The target is a bacterial virulence protein, with the sequence MHEEPLPPSNIVLYQTEKGNVTVSVIFEDKTFWLTQKAMAELFNTTPQNITIHLKNIFESEELEERATCKDFLQVQKEGSRTVQRNTAFYKLDAIIAVGYRVNSKQATAFRKWATQTLKEYIIKGFVLNDDMLKNGRR

The starting design is an 89-residue helical minibinder: DEEEELIERLAARARRLARRIRSIPPKDRNAIFTSIIRFIESALNELRALRSSGESSEEFREEAADAQEELDLLAELIDVFFEKLAEQQ

This is the structural model for those sequences.
């Protein structure tokens, strides 16, 4: 449990050539993290469908939940009040694994974006051992 | 018939990429490469399903174009990755 909330979630608005996607993300530990709700929005599916895919991913041991899921303290508005809640976030490895289990145009657009982004990281001299890939390599 | 040949060409490309990924020394491997190969296999299966369903040639062509673009991007990523490994030698 974190004692202090992270800064407000960044609202990352990006649009693919195939659709409009608005995503709220946290950049932490040199990677990015999404909630299940954010993945549902990203992939244009239901939160329930995301939950089922994550369950199957972890039960099949494709990924270890403890290595890819983390709670962050978030600030929410409920009416006129502000509330702090621990919310589960999933890092890039889990997001990608969910992405290939969802059959939608938004998931296709995400995969193309992720591939291009990784290539640009490598070209610009970011060593793979520093960011998105190194943290999941071991 | 043309659709089957396209699927087989894409499958051959996917197999070549998988072989390149498997040649990466264990110390340099990353789980994301495995996820990428799973995705390619899923996309190919989807193309086969569309073909056998007899639905729309337009839908098949759209999905095939997406798969081809993703394979192109993955091939470029793998090429750059190997170039960087060679620079470390």
């Amino acid at each position: 449990m974190h004692e202090e909330p992270l800064p407000p979630s960044n609202i990352v608005l990006y649009q693919t050539e195939k659709g409009n996607v608005t995503v709220s993300v946290i950049f932490e530990d040199k990677t990015f993290w999404l909630t299940q709700k954010a993945m549902a929005e990203l992939f244009n599916t239901t939160p329930q469908n995301i939950t089922i895919h994550l369950k199957n991913i972890f039960e099949s041991e494709e990924l270890e939940e403890r290595a890819t899921c983390k709670d962050f303290l978030q600030v929410q508005k409920e009416g006129s009040r502000t509330v702090q809640r621990n919310t589960a976030f999933y890092k890039l490895d889990a997001i990608i694994a969910v992405g290939y289990r969802v059959n939608s145009k938004q998931a296709t657009a995400f995969r193309k974006w992720a591939t291009q982004t990784l290539k640009e990281y490598i070209i610009k001299g970011f060593v793979l051992n520093d960011d998105m890939l190194k943290n999941g390599r071991r | 018939d043309e659709e089957e040949e396209l699927i087989e060409r894409l499958a051959a490309r996917a197999r070549r990429l998988a072989r390149r990924i498997r040649s990466i020394p264990p110390k340099d491997r990353n789980a994301i490469f495995t996820s990428i190969i799973r995705f390619i296999e899923s996309a190919l299966n989807e193309l086969r399903a569309l073909r056998s369903s007899g639905e729309s040639s337009e839908e098949f062509r759209e999905e095939a174009a997406d798969a081809q673009e993703e394979l192109d991007l993955l091939a470029e990523l793998i090429d750059v990755f190997f170039e960087k490994l060679a620079e470390q030698q």

All structures and outcomes here come from computation, and no affinity has been measured.

The binder meets the target mainly through its second and third helices. On helix 2, I32 rests against target I96 and L118, F39 against Y100 and R111, and R38 pairs with target E62. Helix 3 presents a row of acids: binder E62, D66, E69, E70 and E76 form salt bridges with target K105, R111, K112 and K119. Binder L73, L77, V80, F81 and K84 cover a stretch from target K112 to L128. Each candidate is built on the best design so far, the incumbent, and compared with it.

## Candidate 1

For R38M/F39E/E70F, predicted affinity is flagged sharply down. No reliable pose emerges, so only the old contacts can be examined. The substitutions remove the salt bridges to target E62 and R111 and replace the ring lying on Y100 with a carboxylate. Any of these could matter, and the starting design remains the incumbent.

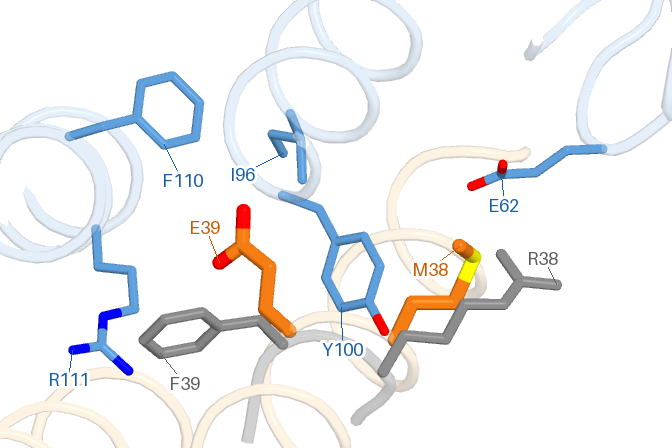
F39E and R38M near target E62, Y100 and R111, with old side chains gray, new ones orange and target residues blue. Dashes in these pictures mark polar contacts in a single prediction; the text counts only contacts that most of the models share.

## Candidate 2

With N30H in the binder, predicted affinity rises. This loop residue trades contact with target L133 for L128, the pose shifts, and binder K84 gains a hydrogen bond to the backbone of target I123. The flat imidazole may suit a leucine surface better than an amide does, although the gain could also come from the repositioning. N30H is carried forward.

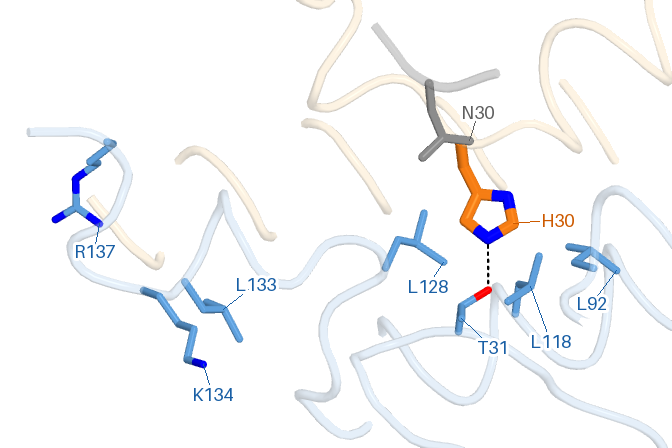
N30H with target residues including L118, L128 and L133.

## Candidate 3

When F33L/E69N/E70Q is modeled, the complex is greatly destabilized. It has no dependable pose. Binder F33 only grazes target L128, whereas E69 and E70 form salt bridges with K112 and R111. Neutralizing both acids is a plausible cause, but it cannot be separated from F33L. The incumbent stays.

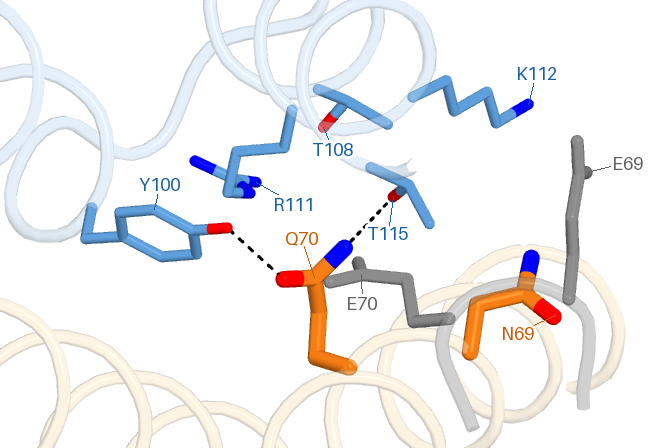
E70Q and E69N beside target R111 and K112.

## Candidate 4

R38K/N45M/A49R registers an increase in predicted affinity. None of these helix 2 positions holds a steady target contact in the incumbent, and only K38 acquires one, against the like-charged target R101. Elsewhere, binder D66 gains a salt bridge with K105, which may help. The contacts otherwise explain little, and all three substitutions are kept without individual credit.

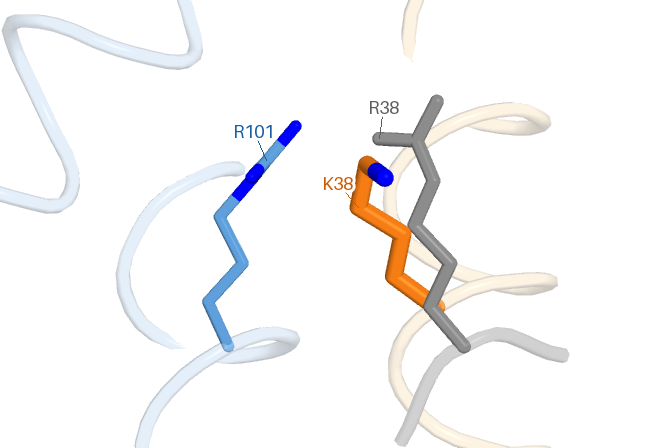
R38K beside target R101, with the old binder superimposed on the new pose.

## Candidate 5

Putting F39W into the binder raises predicted affinity. Tryptophan lies against the same target residues as phenylalanine, Y100 and R111. Its larger ring probably covers more of the tyrosine and offers a broader face to the arginine. W39 joins the incumbent.

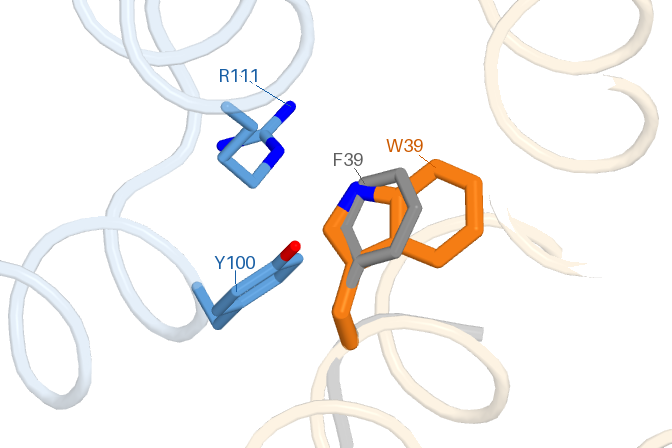
F39W against target Y100 and R111.

## Candidate 6

Modeling S35N leaves the complex much less stable. On helix 2, S35 hydrogen-bonds to target E62 through both side chain and backbone, and touches A97 and Y100. Asparagine keeps none of this. The pose moves, and binder T34, E46 and D66 also lose contacts. In this arrangement the site seems to fit a small hydroxyl too closely to accept a longer amide, and serine stays.

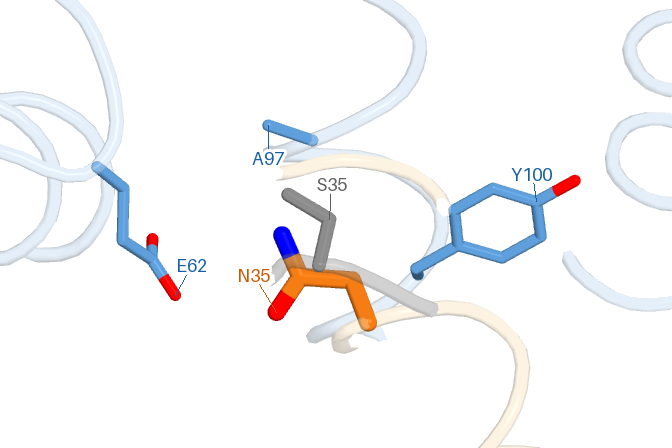
S35N near target E62, A97 and Y100.

## Candidate 7

For V80A, predicted affinity reads about level. Valine on helix 3 touches target K119, I122 and I123, while alanine reaches only I122. A distant hydrogen bond from binder E46 to target N103 also disappears. These contacts appear to contribute little, but without a gain the incumbent keeps V80.

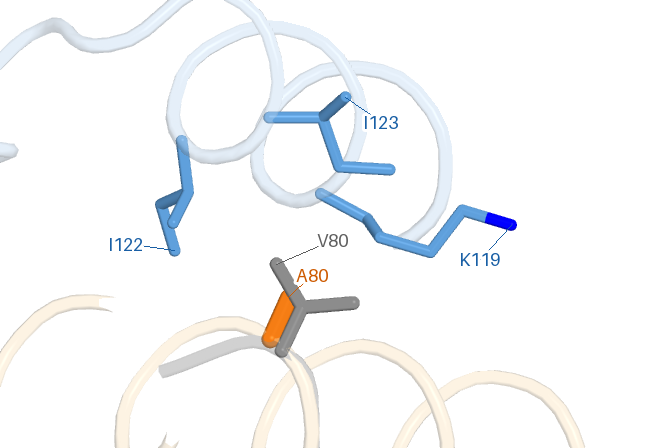
V80A beside target K119, I122 and I123.

## Candidate 8

With A31E in the binder, predicted affinity falls steeply. Alanine, early in helix 2, sits against target E62 and L63, an awkward place for a larger, negative side chain. In the shifted pose, E31 pairs with target K91 but also lies near D93, another acid. Binder I32 exchanges target I96 and Y100 for L92, and T34 leaves target E62. Charge repulsion may outweigh the new salt bridge, and A31 is retained.

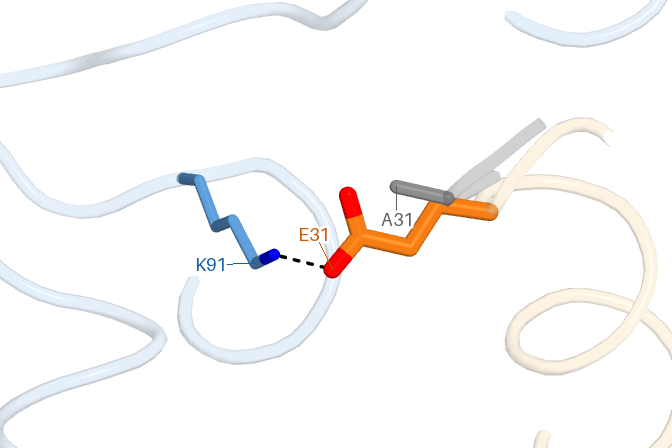
A31E near target K91, with the old binder overlaid on the new pose.

## Candidate 9

When S23A/A31E/S42A is modeled, the complex is strongly destabilized. Binder positions 23 and 42 have no lasting target contact before or after. E31 again sits between target K91 and D93, this time also hydrogen-bonding to T31, while binder H30 picks up K30 and L118. Since A31E alone gives a similar result, it is the likely cause, and the added alanines do not rescue it. Nothing is kept.

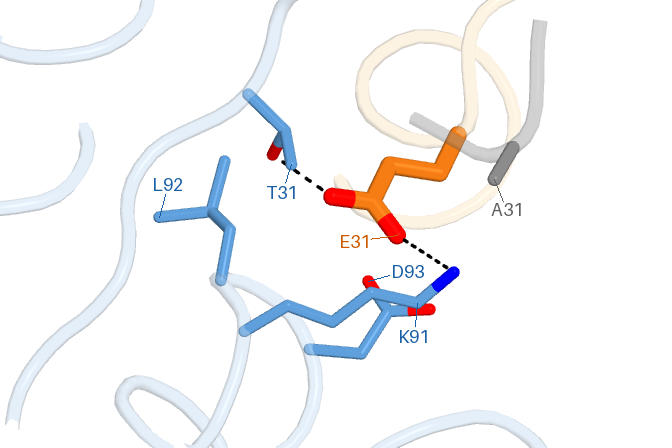
A31E among target T31, K91, L92 and D93, with the old binder overlaid on the new pose.

## Candidate 10

E63D registers essentially no change in predicted affinity. The glutamate on helix 3 only brushes target N103, and the shorter aspartate forms a salt bridge with K105. The hydrogen bond from binder E46 to N103 is lost. The two changes may offset each other, or an exposed ion pair here may simply be worth little. The incumbent stands.

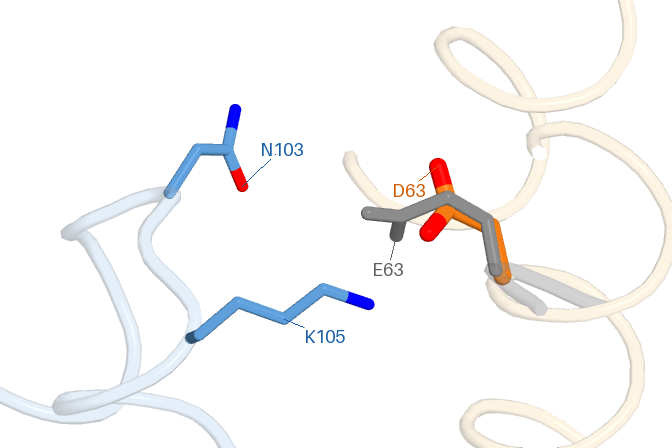
E63D near target N103 and K105.

## Candidate 11

Putting I36T into the binder increases predicted affinity. Isoleucine on helix 2 rests on target Y100, whereas threonine only skims R111 and T115. The pose shifts: binder H30 settles against target K30 and L118, and A31 forms a backbone-to-backbone hydrogen bond with K30. The smaller side chain may be what permits this seating.

Binder I32 loses target I96 and Y100, and T34 loses target E62. The same contacts vanish with A31E, so their loss alone does not decide the outcome. I36T is carried forward.

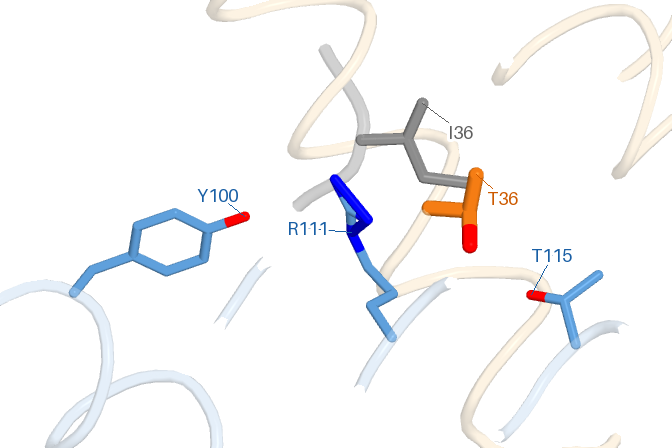
I36T with target Y100, R111 and T115.

## Candidate 12

Modeling E55I destabilizes the complex considerably. This binder loop position makes no steady target contact with either side chain, so local contacts do not explain the result. The visible change is remote: binder A31 loses its backbone bond to target K30 and its packing on T31 and L92, while H30 bonds to the K30 backbone instead. E55 stays.

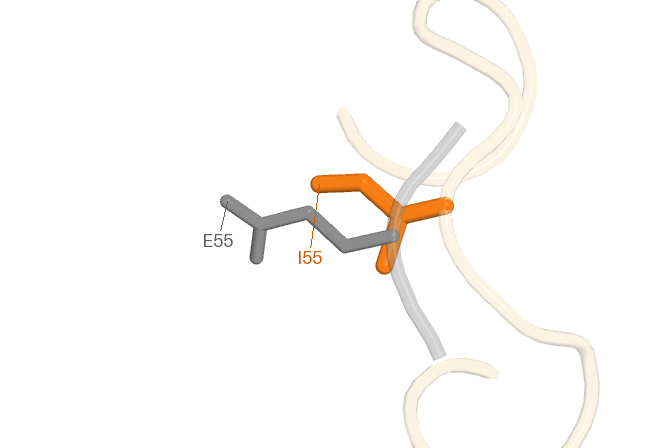
E55I, with no target residue close enough to be drawn.

## Candidate 13

For S35N, now on the T36 incumbent, predicted affinity reads roughly flat. In this pose, serine has only glancing contact with target L92, I96 and R111. Asparagine rests on L92 and hydrogen-bonds to D93. The contrast with candidate 6 suggests that the substitution is costly when serine has close hydrogen bonds to lose, and tolerated otherwise. It is not adopted.

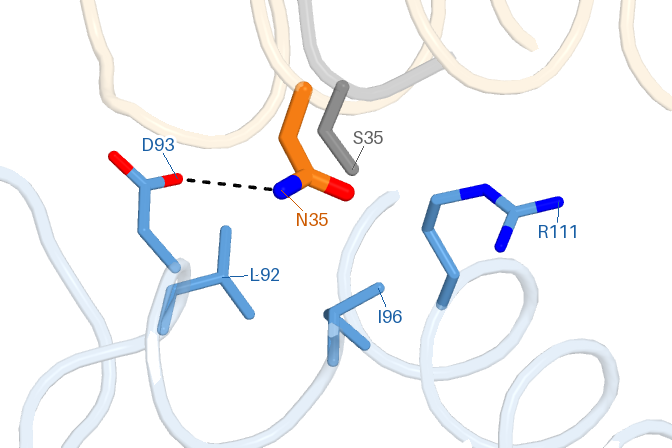
S35N among target L92, D93, I96 and R111.

## Candidate 14

With A31N/S35I/E70Y in the binder, predicted affinity drops sharply. The model cannot place the binder with confidence. The substitutions enlarge A31, which sits against target T31 and L92, put a branched hydrophobe at position 35, and remove the salt bridge from E70 to target R111. Their effects cannot be separated, and the incumbent is unchanged.

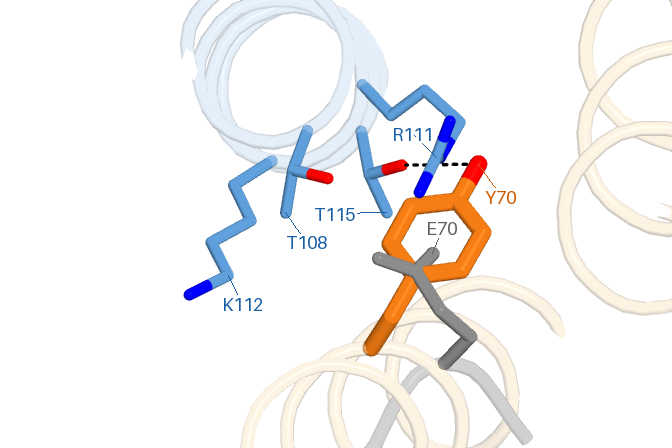
E70Y near target T108, R111, K112 and T115.

## Candidate 15

When E69T is modeled, the complex is far less stable. Glutamate on helix 3 pairs with target K112, while the short, neutral threonine makes no steady contact. Binder D66 takes up a salt bridge with K112 and H30 bonds to the K30 backbone, but A31 loses its hold on target K30, T31 and L92, as in candidate 12. The cost may reflect both the missing charge and this distant slippage. E69 is retained.

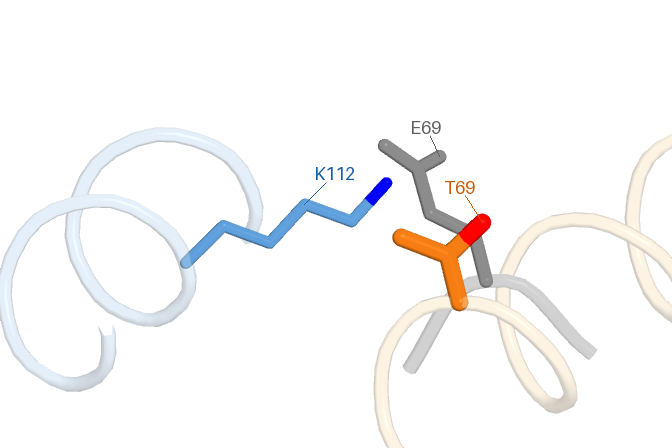
E69T beside target K112.

## Candidate 16

W39L registers a decline in predicted affinity. In the current pose, tryptophan hydrogen-bonds to target Y100 as well as lying against it and R111. Leucine keeps both neighbors and adds I96, but has neither a ring nor a side-chain donor. Binder A31 also loses its packing on target T31 and L92, and new contacts from S35, E70 and E76 do not compensate. Together with F39W, this points to a preference for a large aromatic. W39 stays.

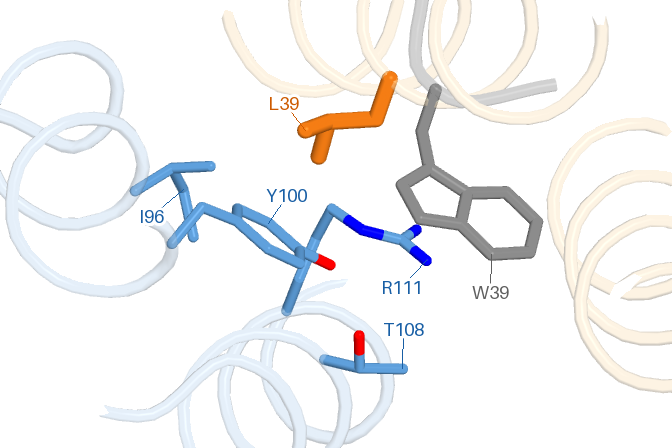
W39L among target I96, Y100, T108 and R111.

## Candidate 17

Putting D66A into the binder leaves predicted affinity about the same. This helix 3 aspartate forms salt bridges in earlier poses but has no steady partner in the incumbent, and alanine has none either. Binder F33 gains a contact with target L118, to no evident benefit. The acid appears dispensable in this pose, and the incumbent is kept.

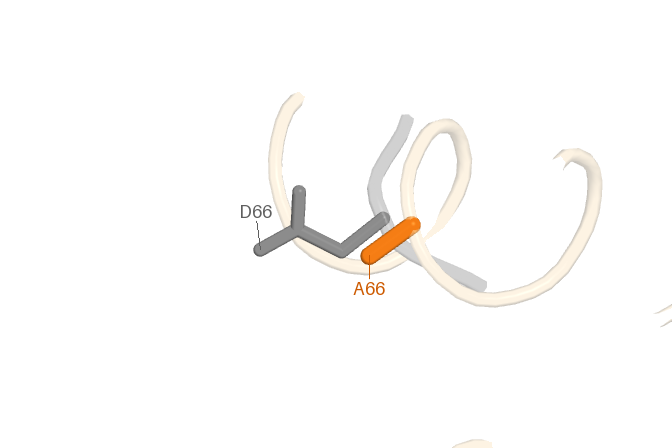
D66A, with no target residue near enough to be shown.

## The resulting design

The best design is candidate 11, which carries N30H/I36T/R38K/F39W/N45M/A49R. It is predicted to bind far better than the starting design, with a confidently modeled interface. Its sequence is DEEEELIERLAARARRLARRIRSIPPKDRHAIFTSTIKWIESALMELRRLRSSGESSEEFREEAADAQEELDLLAELIDVFFEKLAEQQ

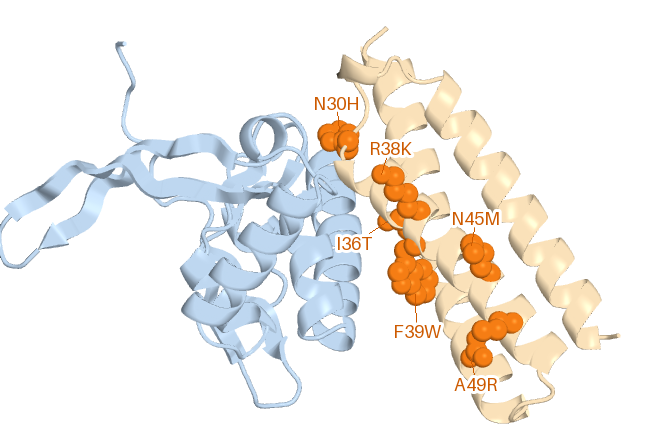
The whole final complex, with the target pale blue, the binder pale orange and side chains that differ from the start as orange spheres.

## What this target wants

On helix 2, the predictions favor a large aromatic at binder position 39, against target Y100 and R111, with tryptophan ahead of both phenylalanine and leucine. They favor threonine over isoleucine at 36, in a pose where binder I32 fits against target L92, R111, A114 and T115. Histidine at 30 lies on target K30 and L118, and a small alanine at 31 brings its backbone up to that of K30.

On helix 3, the favored pose matches the target's basic residues with glutamates: E69 with K112, E70 with R111 and E76 with K119. Only E69 is tested alone. Every candidate replacing E70 loses its pose, but each also carries other substitutions. Binder L73, L77, V80, F81 and K84 supply packing from target K112 to I123, although V80A is tolerated, as are E63D and D66A.

The predictions argue against glutamate at 31, against giving up the acid at 69 or the ring at 39, and against isoleucine at 55, even though it lies away from the target. They also suggest judging each position in its current pose, since S35N is very costly in one arrangement and neutral in another.